Refining a minibinder against a bacterial DUF86 domain-containing protein

The target is a bacterial DUF86 domain-containing protein.

Target sequence: MPEFKYAKGRVMESLAYITREMDEFESDYSSKTWADYSSDTKLQKLIDRTIENILTAVIEVSGVVLTERGISADSYPDVMKKIGDYFKFGDEEKENLAKFAVQRNRLAHRYLNFRWQVVKFYVQNRGVLKKLINSVYGYEKTKGEE

Starting binder: QDFDFDEEELEEYAEYFTESDFESFLEDYKDRGPQPKRILDRVKEEHPGASPRRILFIAMRADEKELEEERRARR

Co-folded model of the target and the binder:
């Protein structure tokens, strides 16, 4: 079972990190095609690592929020479904959040085609990650006021 | 056979992705160029009635094998 415990004050730092990584993706990688990706091993590593960093940090910060609220989870996809439930996301949004956790594991695959599926899924669905990050930000700001 | 996915990993993937999702993945794969389309057509012919999920994984593994064979032939 994943353990989600941050040192005090680290949630805001994690949100800032995720935002910077997502901004880098938009600036440097969002327009890359399969042809660009498949022909450039260095680009593959950069894109794969950037998305992996984003998804890992999103899962970790989500787990911290769930732990603070006494909500347990059985897996990384379950963390993502339950954080979506907590913030009242729609059913499709929650499914896409869980799918991101499953897709994250595929970035370690040898087969280029499976890794590219993760890239395409991220580009198509990254809006729900932004929505989640904003929700966690609001949660943390409200928590600090109490 | 020599699949990169084991059965447990494939089941987890399919638990969260629908056959409609796999149909969408197949369309994206087909659109990458003539080689993916040719491989996909062959796999569908060789595996009639196979689910979109199964077709996708067979096609992508075959694609990777052909790329490896092409790389060897150039040496």
């Amino acid at each position: 079972m994943p353990e989600f415990k941050y040192a005090k004050g680290r949630v805001m730092e994690s949100l800032a990190y995720i935002t910077r990584e997502m901004d880098e993706f938009e600036s440097d990688y969002s327009s890359k095609t399969w042809a660009d990706y498949s022909s450039d091993t260095k680009l593959q590593k950069l894109i794969d690592r950037t998305i992996e960093n984003i998804l890992t940090a999103v899962i970790e910060v989500s787990g911290v929020v769930l732990t603070e609220r006494g909500i347990s989870a059985d897996s990384y996809p379950d963390v993502m479904k339950k954080i979506g439930d907590y913030f009242k996301f729609g059913d499709e949004e929650k499914e896409n959040l869980a799918k991101f956790a499953v897709q994250r594991n595929r970035l370690a695959h040898r087969y280029l085609n499976f890794r590219w599926q993760v890239v395409k899924f991220y580009v198509q669905n990254r809006g729900v990650l932004k929505k989640l990050i904003n929700s966690v930000y609001g949660y943390e700001k409200t928590k600090g006021e109490e | 056979q020599d699949f990169d996915f084991d059965e447990e990993e494939l089941e987890e993937y399919a638990e969260y992705f629908t056959e409609s999702d796999f149909e969408s993945f197949l369309e994206d794969y087909k659109d990458r160029g003539p080689q993916p389309k040719r491989i996909l057509d062959r796999v569908k012919e060789e595996h009639p009635g196979a689910s979109p999920r199964r077709i996708l994984f067979i096609a992508m593994r075959a694609d990777e094998k052909e790329l490896e064979e092409e790389r060897r032939a150039r040496r």

All structures and binding outcomes here are computed predictions, not assay results.

The first round makes the swaps E12R/E64Q in the binder. Glu12 grazes the target's Pro77, Val102 and Asn105, while Glu64 rests against target Tyr111. Predicted affinity decreases sharply, and the starting design stays. The variant has no reliable pose, though an arginine near target Arg106 could plausibly be repelled.

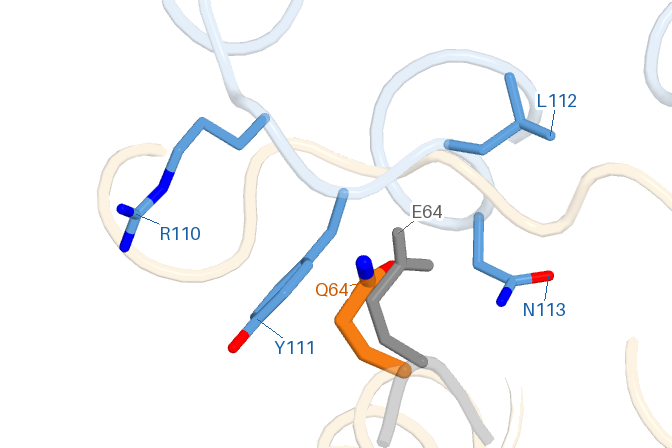
E64Q near target Tyr111 and Leu112, with the old side chain gray, the new one orange and target residues blue. Only one of the repeated predictions is pictured each time, with dashes for its possible hydrogen bonds; the discussion ignores those that don't recur across predictions.

Next comes F5Y/F17R. The binder's Phe5 brushes target Phe114, and its Phe17 lies against target Lys99, Val102, Gln103 and Phe121. The pair is predicted to be severely damaging and is dropped. No dependable pose emerges; arginine may be a poor match for a partly hydrophobic patch beside a lysine.

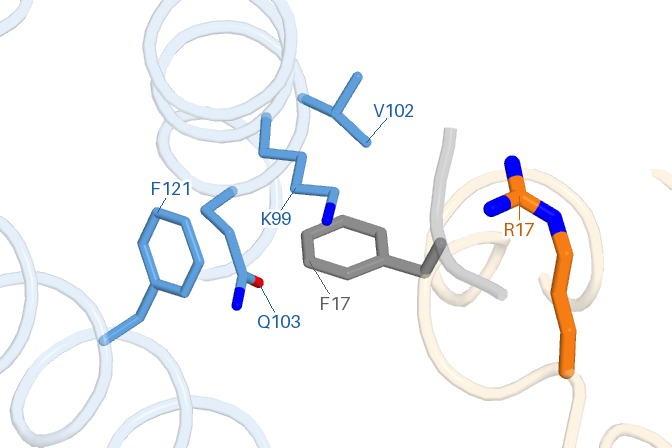
F17R beside target Lys99, Val102, Gln103 and Phe121.

In Y13F/D28P, binder Tyr13 starts out against target Val102, Gln103 and Arg106, hydrogen bonding to Gln103, while Asp28 forms a salt bridge with target Lys120. The swaps are predicted to impair binding greatly and are discarded. The binder cannot be placed confidently. Losing the hydroxyl and putting proline in a helix are both possible causes.

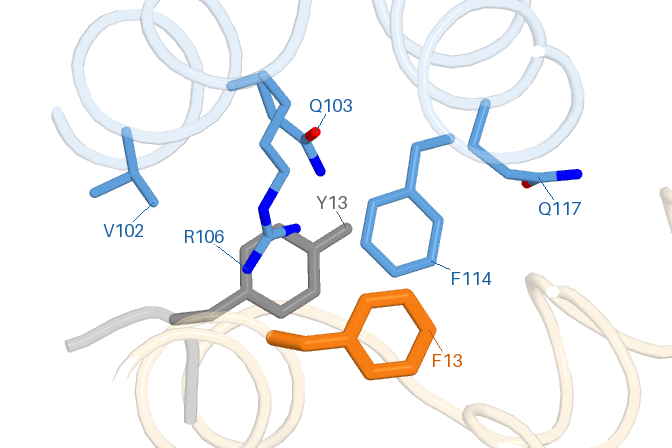
Y13F beside target Val102, Gln103 and Arg106.

Round four combines Y29G/R32L/M60L/E64V. Binder Tyr29 skims target Asn113, and Arg32 hydrogen bonds to it while leaning on target Trp34 and Trp116. The binder's Met60 contacts target Asn113 and Phe114, and its Glu64 meets Tyr111. Predicted affinity falls steeply, so none is kept. Without a trustworthy pose the cause is unclear, although glycine may weaken the second helix.

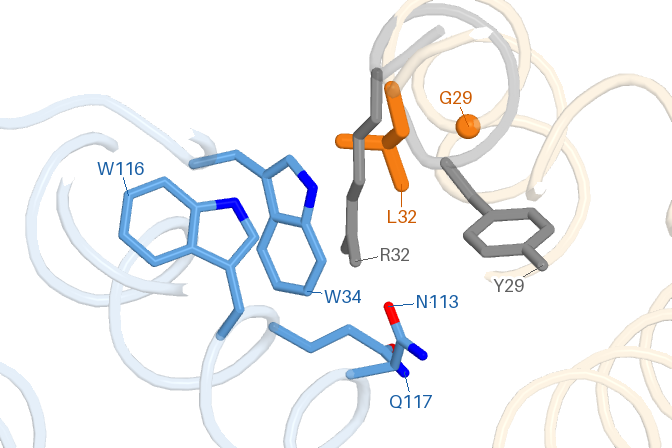
R32L and Y29G near target Trp34, Asn113 and Trp116.

F25M replaces a second-helix ring that presses on target Gln117. It is predicted to improve binding, giving a new best design so far. Met25 only grazes target Gln103 and Gln117, but binder Leu67 now reaches target Leu112. A flexible side chain may let the binder settle more comfortably.

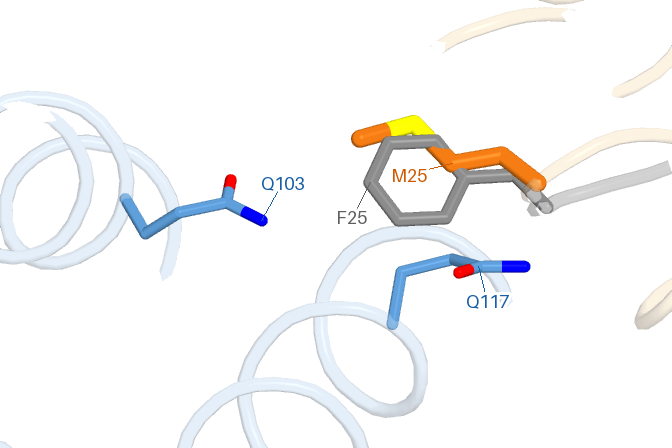
F25M beside target Gln103 and Gln117.

E12Y/R32Y follows. Binder Glu12 now hydrogen bonds to target Asn105 and pairs with Arg106, while the binder's Arg32 touches target Trp34 and bonds to Asn113. The swaps are predicted to destabilize the complex markedly and are rejected. No convincing pose remains; the lost salt bridge or the bulk of the rings could be responsible.

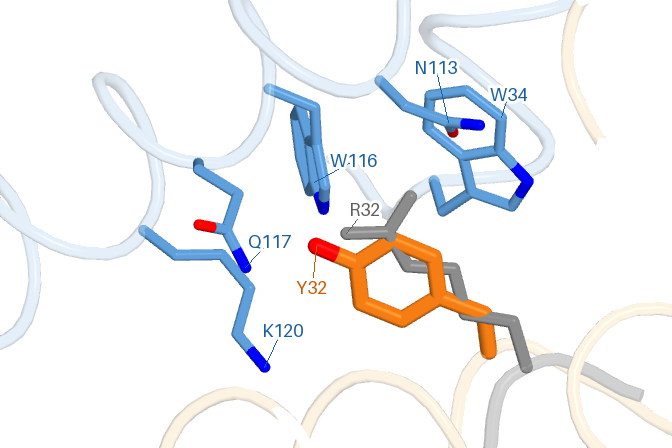
R32Y near target Trp34, Asn113 and Trp116.

Round seven tries E9D/L10Q. Binder Glu9 currently hydrogen bonds to target His109, and Leu10 has no lasting target contact. Predicted affinity increases, and both swaps carry forward. Asp9 lies against target Arg106 and forms a salt bridge with it, while binder Arg32 gains a hydrogen bond to the backbone of target Asn113. The shorter acid may position its charge better, although Gln10, still out of contact, could also contribute.

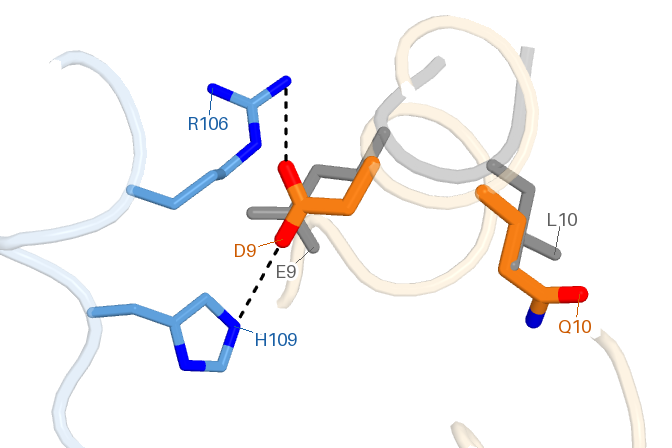
E9D and L10Q with target Arg106 and His109.

R32M/L56F/E64N/R75Q comes next. Binder Arg32 lies on target Trp34 and Trp116 and bonds to Asn113, and binder Leu56 touches target Phe114. The binder's Glu64 contacts target Tyr111 and the Leu112 backbone, while its Arg75 has no stable partner. The set is predicted to boost binding and joins the best design so far. Met32 keeps both tryptophan contacts, Phe56 spans target Phe114 and Gln117, and Asn64 stays on Tyr111. Better hydrophobic packing may outweigh the lost hydrogen bonds and the loss of binder Asp28's salt bridge, but no swap is isolated.

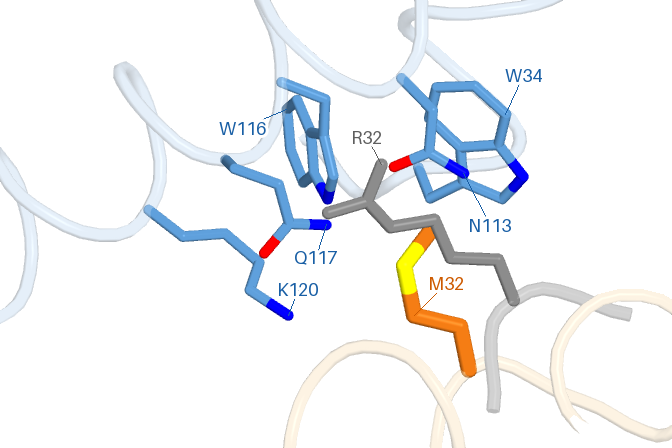
R32M beside target Trp34, Asn113 and Trp116.

Y16L/F17K/F56I/R61Q alters four contacting residues. Binder Tyr16 covers target Pro77, Ala98 and Val102, and Phe17 covers target Lys99, Val102 and Gln103. The binder's Phe56 meets target Phe114 and Gln117, and its Arg61 meets Tyr111. The combination is predicted to diminish binding drastically and is abandoned. No reliable pose is found, possibly because three aromatic contacts vanish together.

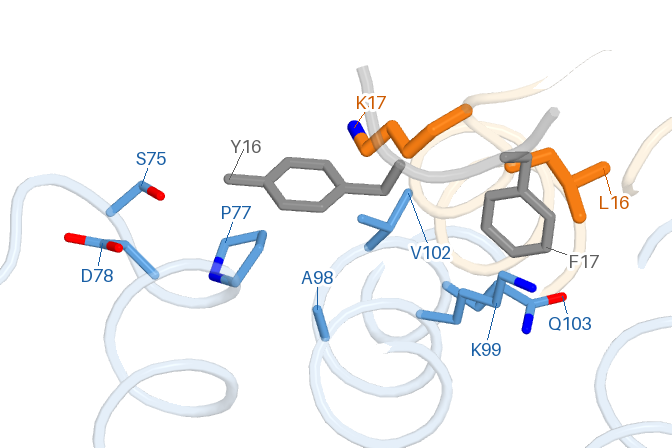
Y16L and F17K near target Pro77, Ala98, Lys99 and Val102.

Round ten makes Y16F/R61E/D63S. Binder Tyr16 and Arg61 have the contacts just described, and Asp63 hydrogen bonds to target Asn113. Predicted affinity drops heavily, and the swaps are left behind. Yet all three new residues keep their predecessors' partners, and Phe16 adds target Lys81. Binder Tyr29 and Met32 slip off Asn113, but the contacts hardly explain so large a decline.

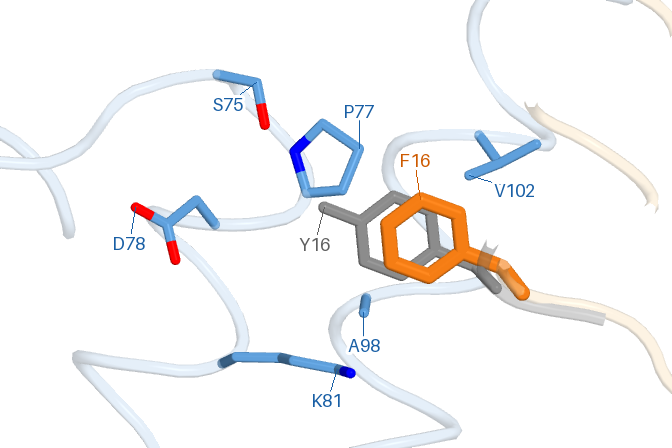
Y16F beside target Pro77, Lys81, Ala98 and Val102.

D9F/E12T/F17L changes the binder's Asp9 and Glu12, both salt-bridged to target Arg106, along with Phe17, which sits on target Lys99, Val102 and Gln103. It is predicted to be highly damaging and is not retained. The pose becomes uncertain, perhaps because Arg106 loses both acidic partners.

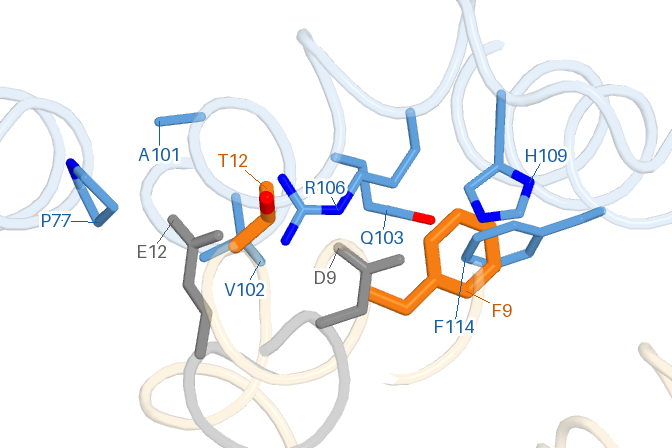
D9F and E12T near target Val102, Arg106 and His109.

In Y29L/E45R, binder Tyr29 initially touches target Asn113, while Glu45 makes no regular target contact. The pair is predicted to impair binding severely and is set aside. Leu29 reaches target Asn113, Phe114 and Gln117, but binder Asp9 loses its salt bridge to Arg106 as first-helix contacts rearrange. That distant loss may outweigh the local gain.

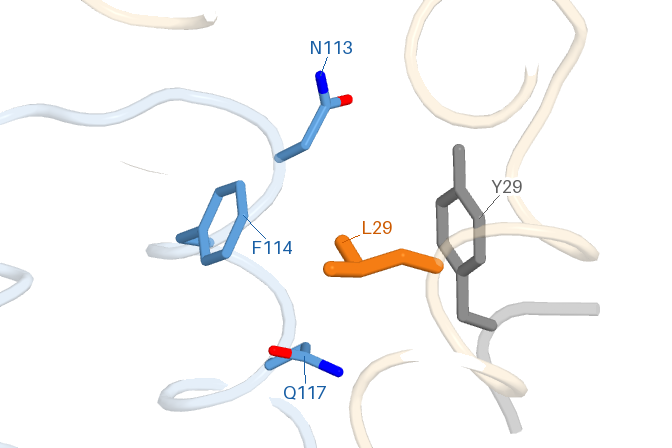
Y29L beside target Asn113, Phe114 and Gln117.

Round thirteen tests D28N/Y29L/P36A. Binder Asp28 by now only brushes target Lys120 and Gln124, Tyr29 rests on target Asn113, and Pro36 has no persistent target contact. The trio is predicted to stabilize the complex and becomes part of the best design so far. Asn28 hydrogen bonds to target Gln117 and Gln124 and lies against Lys120, and binder Met25 gains a backbone hydrogen bond with Gln117. An amide, which both donates and accepts hydrogen bonds, probably suits these glutamines. Leu29 scarcely touches the target and Ala36 makes no steady contact. Y29L has now appeared with opposite outcomes, so its companions matter.

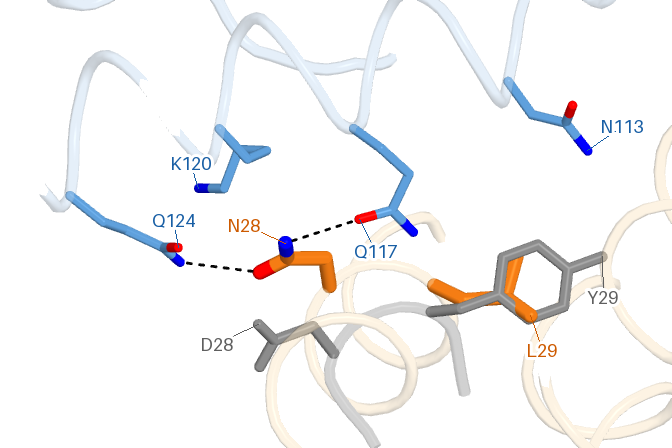
D28N and Y29L near target Gln117, Lys120 and Gln124.

E66Q neutralizes a binder glutamate with no lasting target contact. It is predicted to be tolerated, with essentially no change, and is not adopted. Gln66 finds no partner either, which likely explains the indifference.

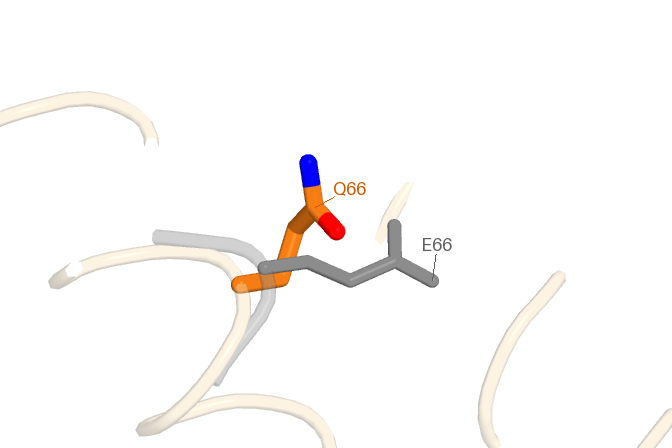
E66Q, with no target residue close enough to draw.

E12M replaces the binder glutamate that touches target Val102 and pairs with Arg106. Predicted affinity decreases, so Glu12 stays. Met12 keeps the Val102 contact but cannot form the salt bridge. This lone swap suggests that the negative charge itself is valuable.

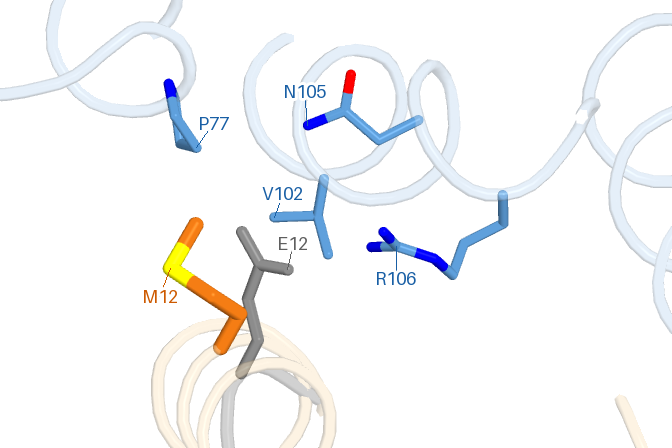
E12M beside target Val102 and Arg106.

H47Y/E66Q alters two binder residues that lack steady target contacts. Predicted affinity is about unchanged, and neither swap is taken up. Both new side chains remain out of contact, and the extra contacts binder Met32 makes with target Trp34 and Asn113 bring no evident benefit.

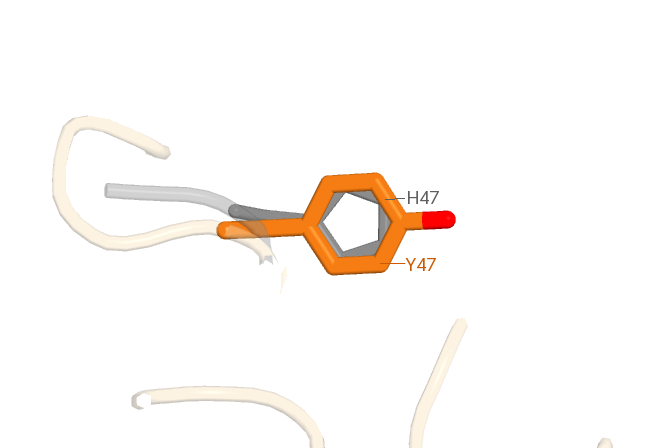
H47Y, with no target residue close enough to draw.

Round seventeen introduces E8Q/D9Y/M25Q/N28H. Binder Glu8 grazes target Arg106, while Asp9 pairs with it and bonds to target His109. The binder's Met25 and Asn28 both engage target Gln117, with Asn28 also reaching Lys120 and Gln124. The set is predicted to destabilize the complex greatly and is dropped. The binder shifts: Tyr9 moves to target Asn105, Glu12 loses its salt bridge, and His28 makes only glancing contacts. Gln25 gains hydrogen bonds to target Gln103 and Arg106, apparently too little to compensate.

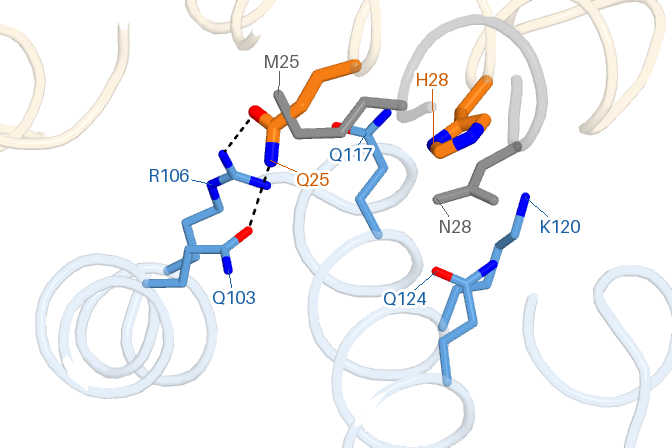
M25Q and N28H near target Gln103, Arg106, Gln117 and Gln124.

In E15K/D63I/E66Q, only binder Asp63 starts with a steady target contact, a hydrogen bond to Asn113. The swaps are predicted to diminish binding and are not kept. Ile63 touches Asn113 but cannot bond through its side chain, a plausible cost. Lys15 makes no stable contact, though its reversed charge could also matter.

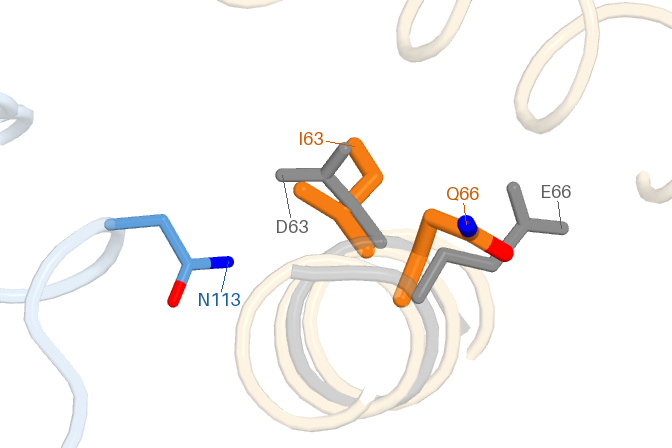
D63I and E66Q with target Asn113.

The best design overall comes from round thirteen and carries E9D/L10Q/F25M/D28N/Y29L/R32M/P36A/L56F/E64N/R75Q. It is predicted to bind far better than the starting design, with a confidently modelled interface.

Final binder: QDFDFDEEDQEEYAEYFTESDFESMLENLKDMGPQAKRILDRVKEEHPGASPRRIFFIAMRADNKELEEERRARQ

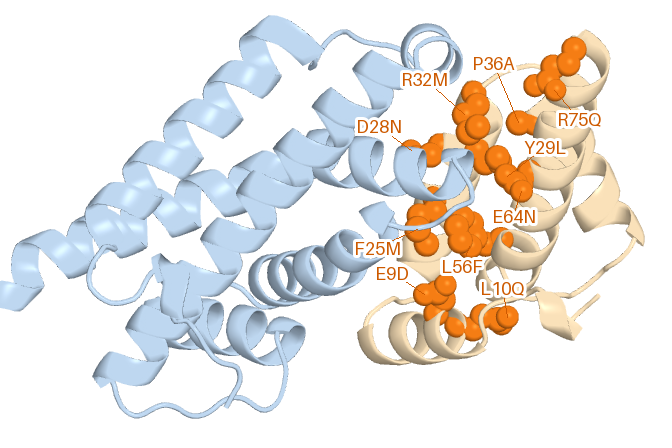
The final complex, with the target pale blue, the binder pale orange and side chains that differ from the start as orange spheres.

The predictions favor acids at binder positions 9 and 12, flanking target Arg106, with the clearest evidence for Glu12. They also favor keeping the binder's aromatic Tyr13, Tyr16 and Phe17 over the target surface around Pro77, Val102 and Gln103, although these were only changed in combination. Binder Asp21 supplies a further salt bridge to target Lys99.

Along the binder's second helix, the preferred pattern is flexible Met25 by target Gln117, the amide of Asn28 between Gln117 and Gln124, and hydrophobic Met32 on target Trp34 and Trp116. In the fourth helix, binder Phe56, Phe57 and Met60 gather on target Phe114, while polar Asp63 bonds to target Asn113 and Asn64 rests on Tyr111.

The predictions argue against removing the acids near target Arg106, replacing binder Phe17 with a positive residue, or giving up the hydrogen bonds at binder positions 28 and 63. Proline or glycine in the second helix also looks risky, while the swaps at noncontacting binder positions 47 and 66 offer no predicted gain.